# Fitting a helical minibinder to an LprI family protein

The site on this target, a lysozyme inhibitor LprI family protein from Burkholderiales, poses a mixed chemical problem. Nonpolar side chains lie among charged groups and exposed loop backbone, so a binder must cover the greasy patches without leaving their polar neighbours short of partners.

Target sequence: MRCTLLALATVSIVTLSHAKVDCKKAMTTLDINACAQADFEVVEKKLNDTYRRVMKSLSKPDEGLAYAEIKKGLIEAQRAWVVFRQKDCDAYYTLHASGTIRTVMYIGCMQNHAEQRIKALEEYAL

Starting 64-residue minibinder: SKSILEQIIEFVLEQAEKKGMPMVVRFLKRLLDIIRNLRKEGEKLSPETERKHFEDLEFLENNM

Here is the predicted structure of the unmutated complex.
Amino acid sequence: MRCTLLALATVSIVTLSHAKVDCKKAMTTLDINACAQADFEVVEKKLNDTYRRVMKSLSKPDEGLAYAEIKKGLIEAQRAWVVFRQKDCDAYYTLHASGTIRTVMYIGCMQNHAEQRIKALEEYAL
Amino acid sequence: SKSILEQIIEFVLEQAEKKGMPMVVRFLKRLLDIIRNLRKEGEKLSPETERKHFEDLEFLENNM
Repeated sequence: MRCTLLALATVSIVTLSHAKVDCKKAMTTLDINACAQADFEVVEKKLNDTYRRVMKSLSKPDEGLAYAEIKKGLIEAQRAWVVFRQKDCDAYYTLHASGTIRTVMYIGCMQNHAEQRIKALEEYAL
Repeated sequence: SKSILEQIIEFVLEQAEKKGMPMVVRFLKRLLDIIRNLRKEGEKLSPETERKHFEDLEFLENNM
């Protein structure tokens, strides 16, 4: 059950954890997970910003027909990628389900995918 | 002045790097950075926290 990650959509918890946790000293499972989540959220924001910037660059009024087709393709690709990342990282979480590191490993999976996707999207920034 | 825990983390990290396990490497590097900072600050882990991390490392080794 992936309630932990959905509860780690726990935006409210991350807000409180930022106020309380020194990530240079975060040695408990709870603190390690909170700090990993915070790192992931920074990267996820960068991913979303990158996607918006690329979409904007492909939406200019004087762009040719090719830009419209690239934009459509990337919209479809991004939607498929979101589903793929979720399923891939759910499987990775399940691989570690008997261990208390399952949550930090899941967060790392989500972040690694986001970092790779940012690089791929930047190739379309015309 | 390195603790036994720090030495084991370094060993398991080297193995994870050789096997190309990027999410394991990411976790171990985070843990190692924290352990090194605590040693620099002269701080110690509680015995309960230290035991927990030994268990996590054994779990990782068994699943590598």

All structures here, and all judgments of stronger or weaker binding, are computed rather than measured. Each round makes replacements in the parent sequence, meaning the best design so far.

## The end of helix 3 and the face of helix 2

For N63R, the predicted binding verdict in round 1 is favorable. The asparagine at the end of binder helix 3 has no steady partner, whereas arginine hydrogen-bonds to target S98, probably thanks to its longer reach. R63 enters the parent sequence.

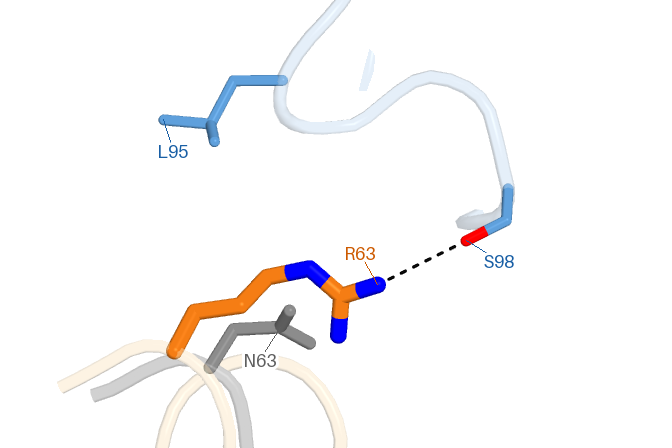
N63R beside target L95 and S98, with the old side chain gray, the new one orange and target residues blue. Throughout, dashed lines are the polar contacts of just the one model drawn; the text counts only contacts that most of the models share.

In round 2, the computed consequence of R26S/F27I/I34E is greatly weakened binding. Along binder helix 2, R26 normally pairs with target E115, F27 lies against target I101, V104 and M105, and I34 covers the target's K24–M27 loop. The discarded variant has no reliable pose; losing a salt bridge, shrinking a hydrophobe and adding an acid could each contribute.

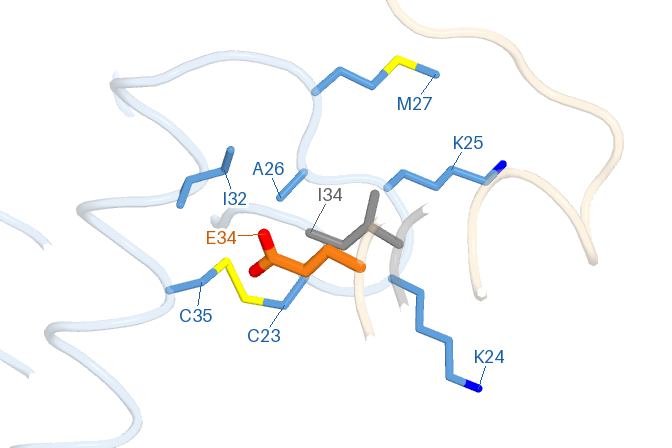
I34E beside target C23–M27, I32 and C35.

Against the parent sequence, V24L in round 3 is predicted to make a poorer binder. Binder V24 rests against target M105, and with leucine the complex cannot be placed confidently. The larger side chain may fit awkwardly, so valine stays.

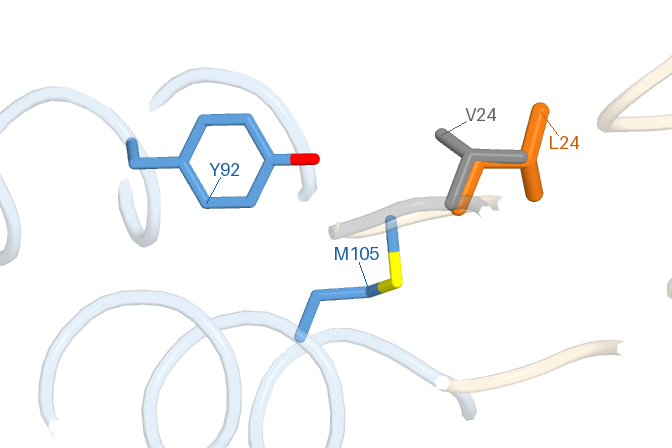
V24L near target Y92 and M105.

When round 4 introduces R26H/R30V/N37Y/D56V, modelled binding declines sharply. In the parent sequence, R26 and R30 form salt bridges with target E115 and D39, while N37 and D56 hydrogen-bond to the target's K24 backbone and T100. Replacing these polar partners together plausibly explains why no convincing complex emerges, and nothing is kept.

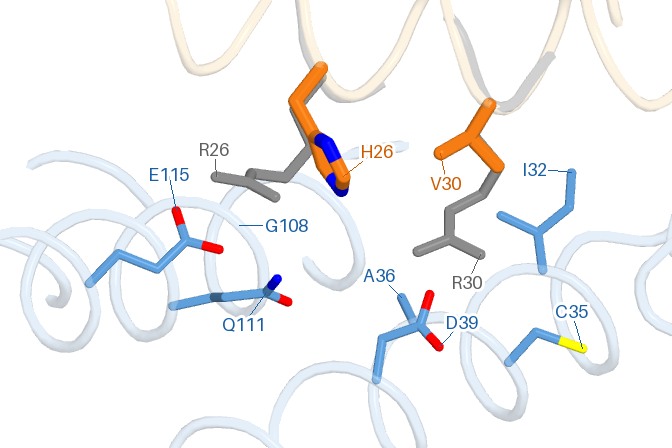
R26H/R30V, overlaid on the earlier pose, near target A36, D39, Q111 and E115.

## Around the target's Y92–N112 stretch

Round 5's F59H is predicted to destabilize the complex. Binder F59, on helix 3, lies across target H96, S98, G99 and I101. Histidine leaves the binding mode uncertain, perhaps because a smaller, more polar ring covers that surface less well in this background. F59 stays.

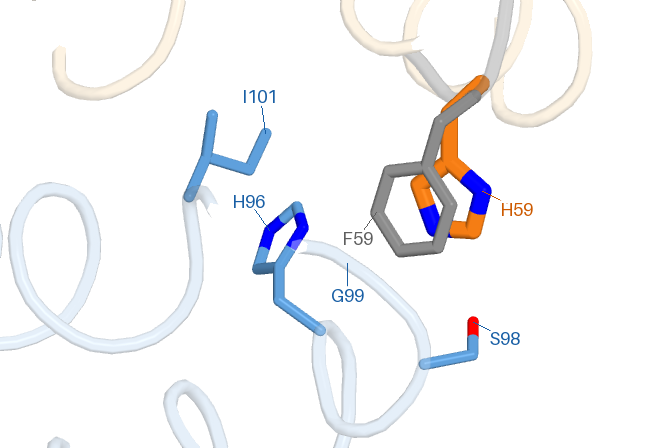
F59H beside target H96, S98, G99 and I101.

For F27Q/L31M/L45V/R63M in round 6, the computed verdict is strongly unfavorable. The set alters binder L31 and L45 around target M27, removes the donor to target S98, and puts an amide where binder F27 meets target I101, V104 and M105. That last mismatch is a reasonable suspect, but it is not isolated, and the rejected variant gives no dependable structure.

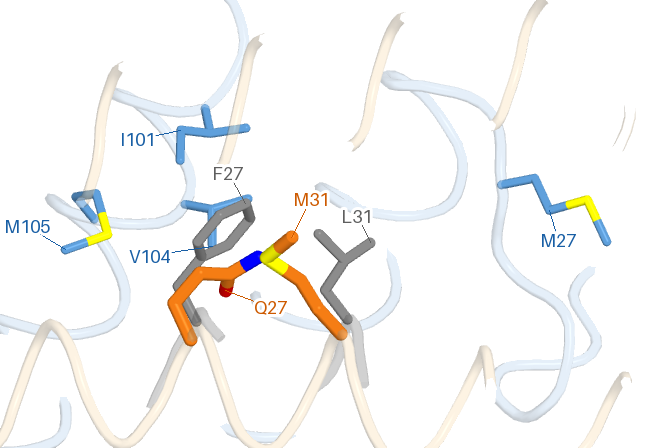
F27Q/L31M with target M27, I101, V104 and M105.

The predicted consequence of M23I/R26G/D56N in round 7 is strengthened binding. Binder I23 keeps methionine's contacts with target Y92, C109 and N112 and also meets G108, while binder N56 preserves the hydrogen bond to target T100 and the packing against I101. Glycine gives up target Q111 and the E115 salt bridge; elsewhere, binder K52 loses target T100, and binder F59 loses target S98 and G99.

A snugger isoleucine may help, but the contacts do not readily explain a net gain. All three replacements carry forward.

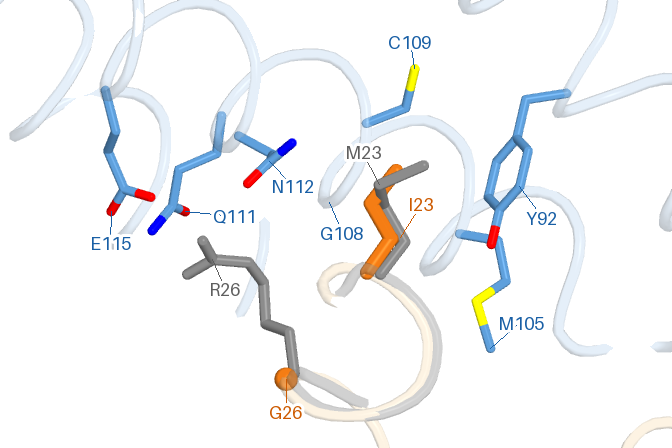
M23I/R26G with target Y92, G108, C109, Q111, N112 and E115.

Compared with this parent sequence, P22V/I23V/E43D/R63K in round 8 is expected to give a far poorer binder. Beforehand, binder P22 grazes target N112, I23 sits by target Y92, E43 pairs with target K25, and R63 leans on target L95. Shorter side chains at the last three positions may fall short, though no trustworthy pose confirms it. The set is dropped.

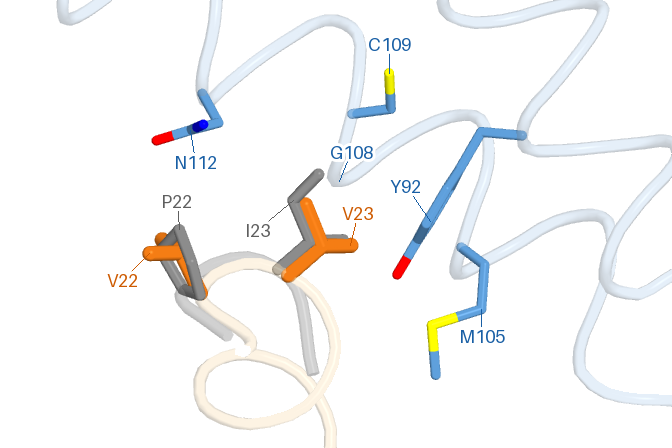
I23V/P22V near target Y92, M105, G108, C109 and N112.

When E41D/K52Q/F59H/R63L is introduced in round 9, predicted binding improves. Binder D41 turns a glancing contact with target K25 into a salt bridge, Q52 brushes target T29 and T100 where lysine had no steady partner, and L63 maintains the packing against target L95. Binder H59 keeps phenylalanine's contact with target H96, adds I101, and hydrogen-bonds to H96 and S98.

F59H alone loses in round 5, so either its value depends on its neighbours or the other replacements outweigh its cost. All four are adopted.

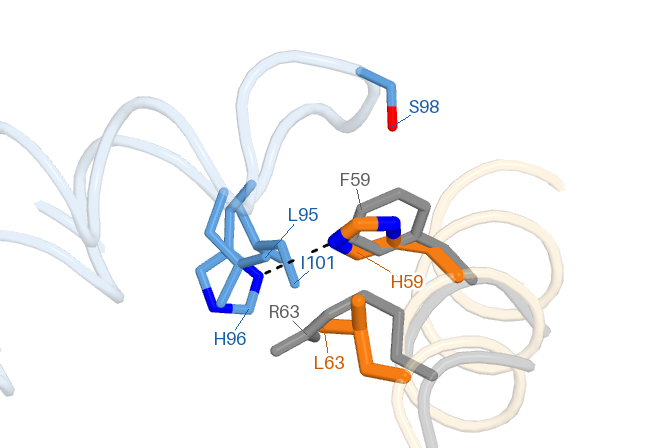
F59H/R63L beside target L95, H96, S98 and I101.

## Binder position 60 and the target's C23–M27 loop

Round 10's L60E is computed to destabilize the complex severely. Binder L60, on helix 3, nestles against target I101 and M105. The glutamate variant finds no clear docking position, probably because these nonpolar partners cannot repay the cost of stripping water from a carboxylate. Leucine is retained.

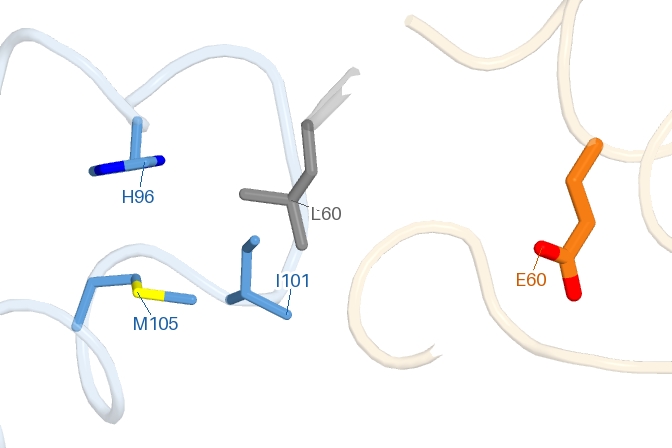
L60E, overlaid on the earlier pose, with target H96, I101 and M105.

For I34R/L45P/Q52D/L63R in round 11, the predicted verdict is heavily unfavorable. Binder I34 and L45 ordinarily meet target M27, Q52 skims target T29 and T100, and L63 covers target L95. Proline could distort the binder's loop, and the new charges could disturb packing, but the unresolved complex singles out neither cause. The parent sequence stands.

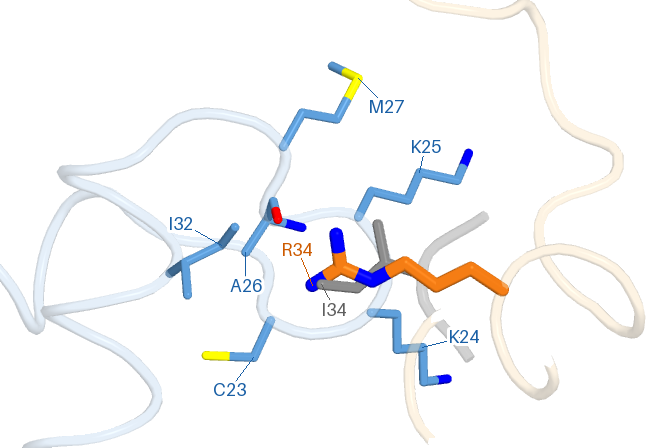
I34R, overlaid on the earlier pose, beside target C23–M27 and I32.

In round 12, the modelled consequence of L60Y is much weaker binding. Tyrosine contacts target H96 instead of I101 and M105. Binder H53 and H59 also lose their hydrogen bonds to the target's M27 backbone and H96, and binder E43 stops packing against target K25. The ring seems too bulky, unsettling even distant contacts, so L60 remains.

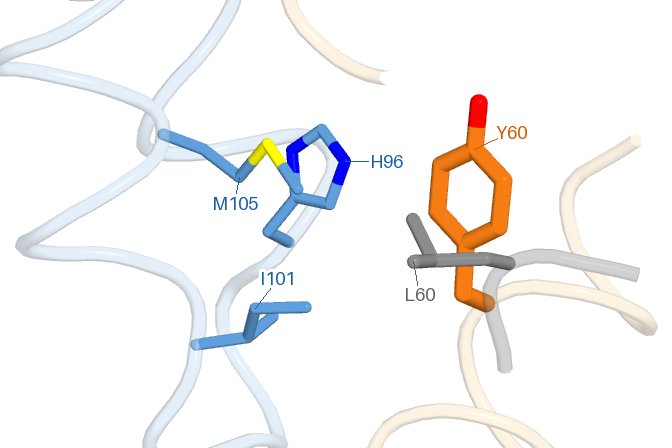
L60Y with target H96, I101 and M105.

Against the parent sequence, V24K/I34R in round 13 is predicted to make a better binder. Binder R34 keeps isoleucine's packing along target K24–M27 and adds hydrogen bonds to the backbone of target C23 and A26. Arginine suits such a loop, offering an aliphatic stem and a tip that donates to carbonyls.

The binder's new K24 only grazes target Y92 and H96, much as valine grazed Y92 and M105. Binder N37 and L63 gain contact with target K25 and H96, respectively, while binder R30 loses target A36 and D39, and binder H59 its hydrogen bond to H96. Both replacements carry forward.

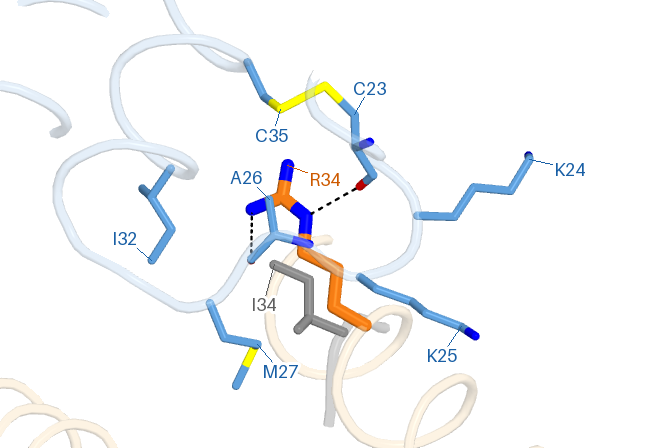
I34R beside target C23–M27, I32 and C35.

When round 14 applies the reversal R34I, computed binding declines steeply. Isoleucine still touches target K25, A26 and M27, but its side chain cannot hydrogen-bond. Binder L31, N37 and L60 also lose packing, and the return of binder R30's salt bridge to target D39 does not compensate. This isolates R34 as valuable in this background and suggests that round 11 suffers from its other replacements. Arginine stays.

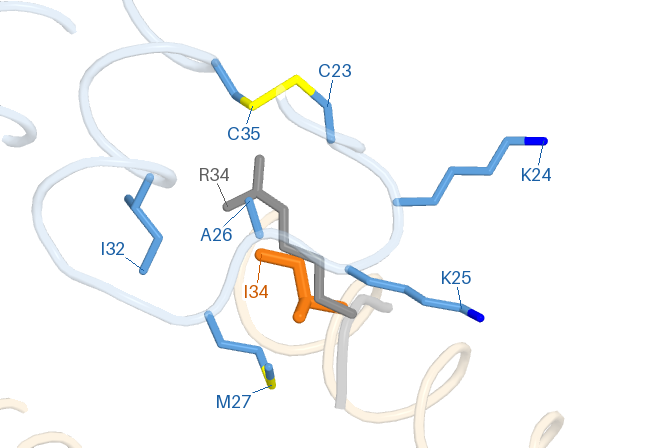
R34I beside target C23–M27, I32 and C35.

Round 15's T49F is predicted to destabilize the complex greatly. Both side chains reach target M27 from helix 3, but with phenylalanine, binder L31 and R34 lose that methionine, and R34 loses its bond to the target's A26 backbone. Binder L38 gains target M27, and binder H59 regains its bond to target H96, yet the ring apparently crowds out better contacts. T49 is kept.

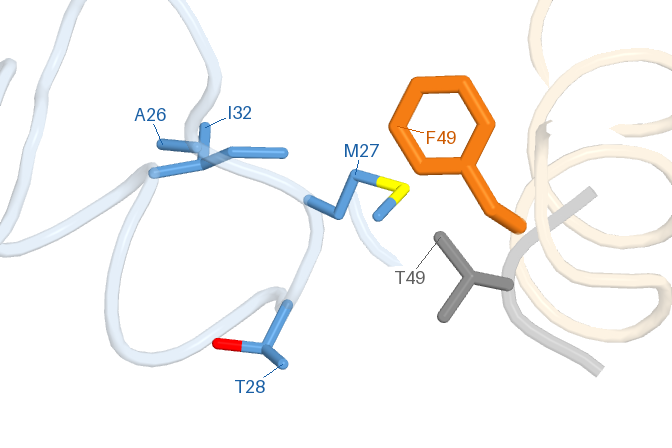
T49F near target A26, M27, T28 and I32.

## The two ends of the interface

For P22L/K24Y/R34V/L63Y in round 16, the computed verdict is strongly unfavorable. Binder L22 brushes target N112 as proline did, Y24 packs more fully against target H96 and M105, and Y63 adds a bond to the target's L95 backbone. Binder V34 covers the target loop without arginine's hydrogen bonds, while binder N37 and D41 lose packing against target K25. Given round 14, losing R34 probably outweighs the gains, including restored contacts at binder R30 and H59. The set is rejected.

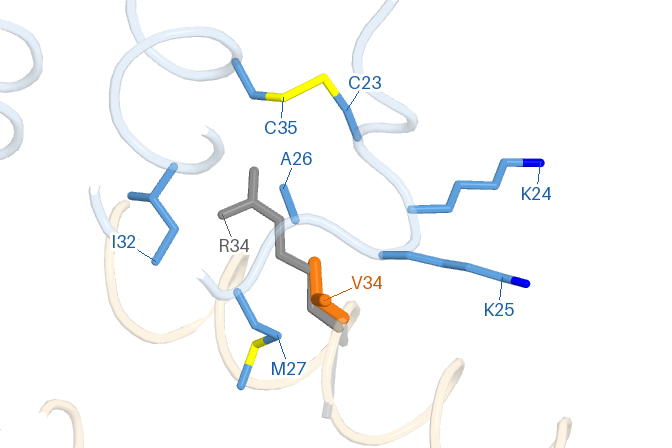
R34V beside target C23–M27, I32 and C35.

The expected consequence of Q52L/L63R in round 17 is greatly weakened binding. In the parent sequence, Q52 rests on target T100 and L63 on target L95 and H96; the variant cannot be positioned reliably. Both replacements reverse local polarity, but arginine beats asparagine in round 1, so it is not inherently unsuitable at 63. Neither is kept.

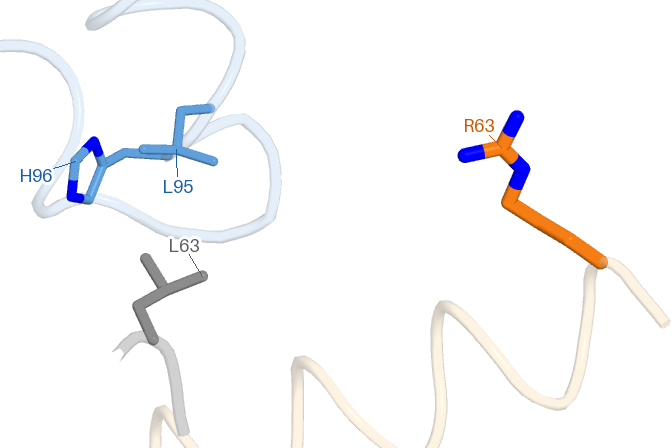
L63R, overlaid on the earlier pose, with target L95 and H96.

Against the parent sequence, I23K/R34Y in round 18 is predicted to leave a far poorer binder. Lysine brings charge to where binder I23 meets target Y92, G108, C109 and N112, and tyrosine is unlikely to reproduce arginine's bonds to the target backbone. Either could explain the lack of a credible pose, and both are discarded.

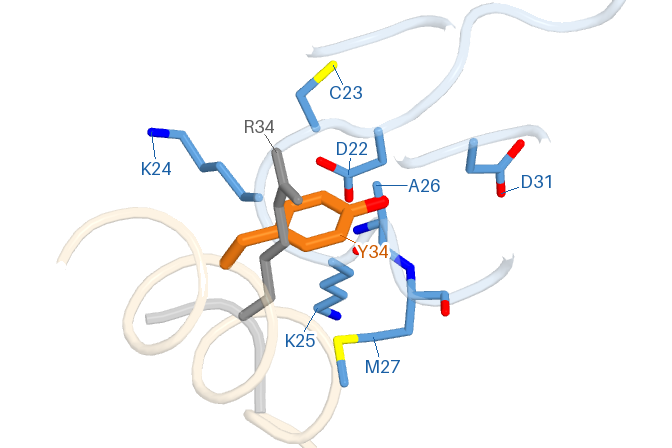
R34Y, overlaid on the earlier pose, beside target D22–M27 and D31.

## The whole interface

The best design comes from round 13 and carries M23I/V24K/R26G/I34R/E41D/K52Q/D56N/F59H/N63L. It is predicted to bind far better than the start, with a confidently modelled interface.

Final sequence: SKSILEQIIEFVLEQAEKKGMPIKVGFLKRLLDRIRNLRKDGEKLSPETERQHFENLEHLENLM

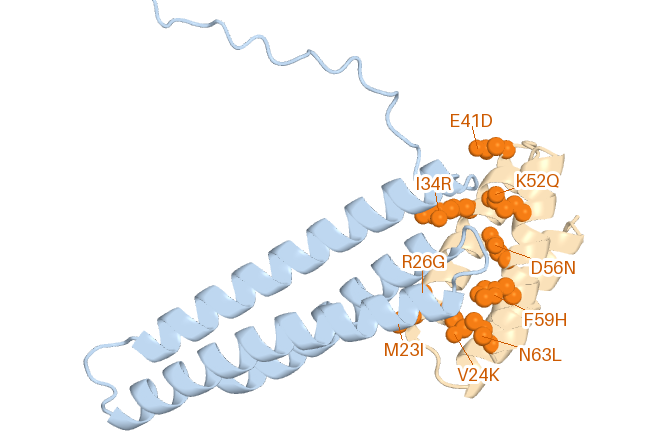
The final complex, with the target pale blue, the binder pale orange and side chains that differ from the start as orange spheres.

The predictions most clearly favor arginine at binder position 34 to engage the target's loop backbone, leucine at 60 against target I101 and M105, and a small residue such as threonine at 49, where binder L31, I35, L45 and H53 also surround target M27.

With support only from combined replacements, they favor hydrophobic binder I23 and F27 against the target's helical surface, acids at 41 and 43 near target K25, and a hydrogen-bonding residue at 56 for target T100. Binder H59 and L63 suit the target's L95–S98 edge, although histidine's value appears to depend on context. The starting salt bridges from binder R26 and R30 look expendable.

The models argue against charge or a bulky ring at 60, crowding at 49, and trading arginine's hydrogen bonds at 34 for packing alone; more tentatively, they disfavor polar side chains at 23 and 27.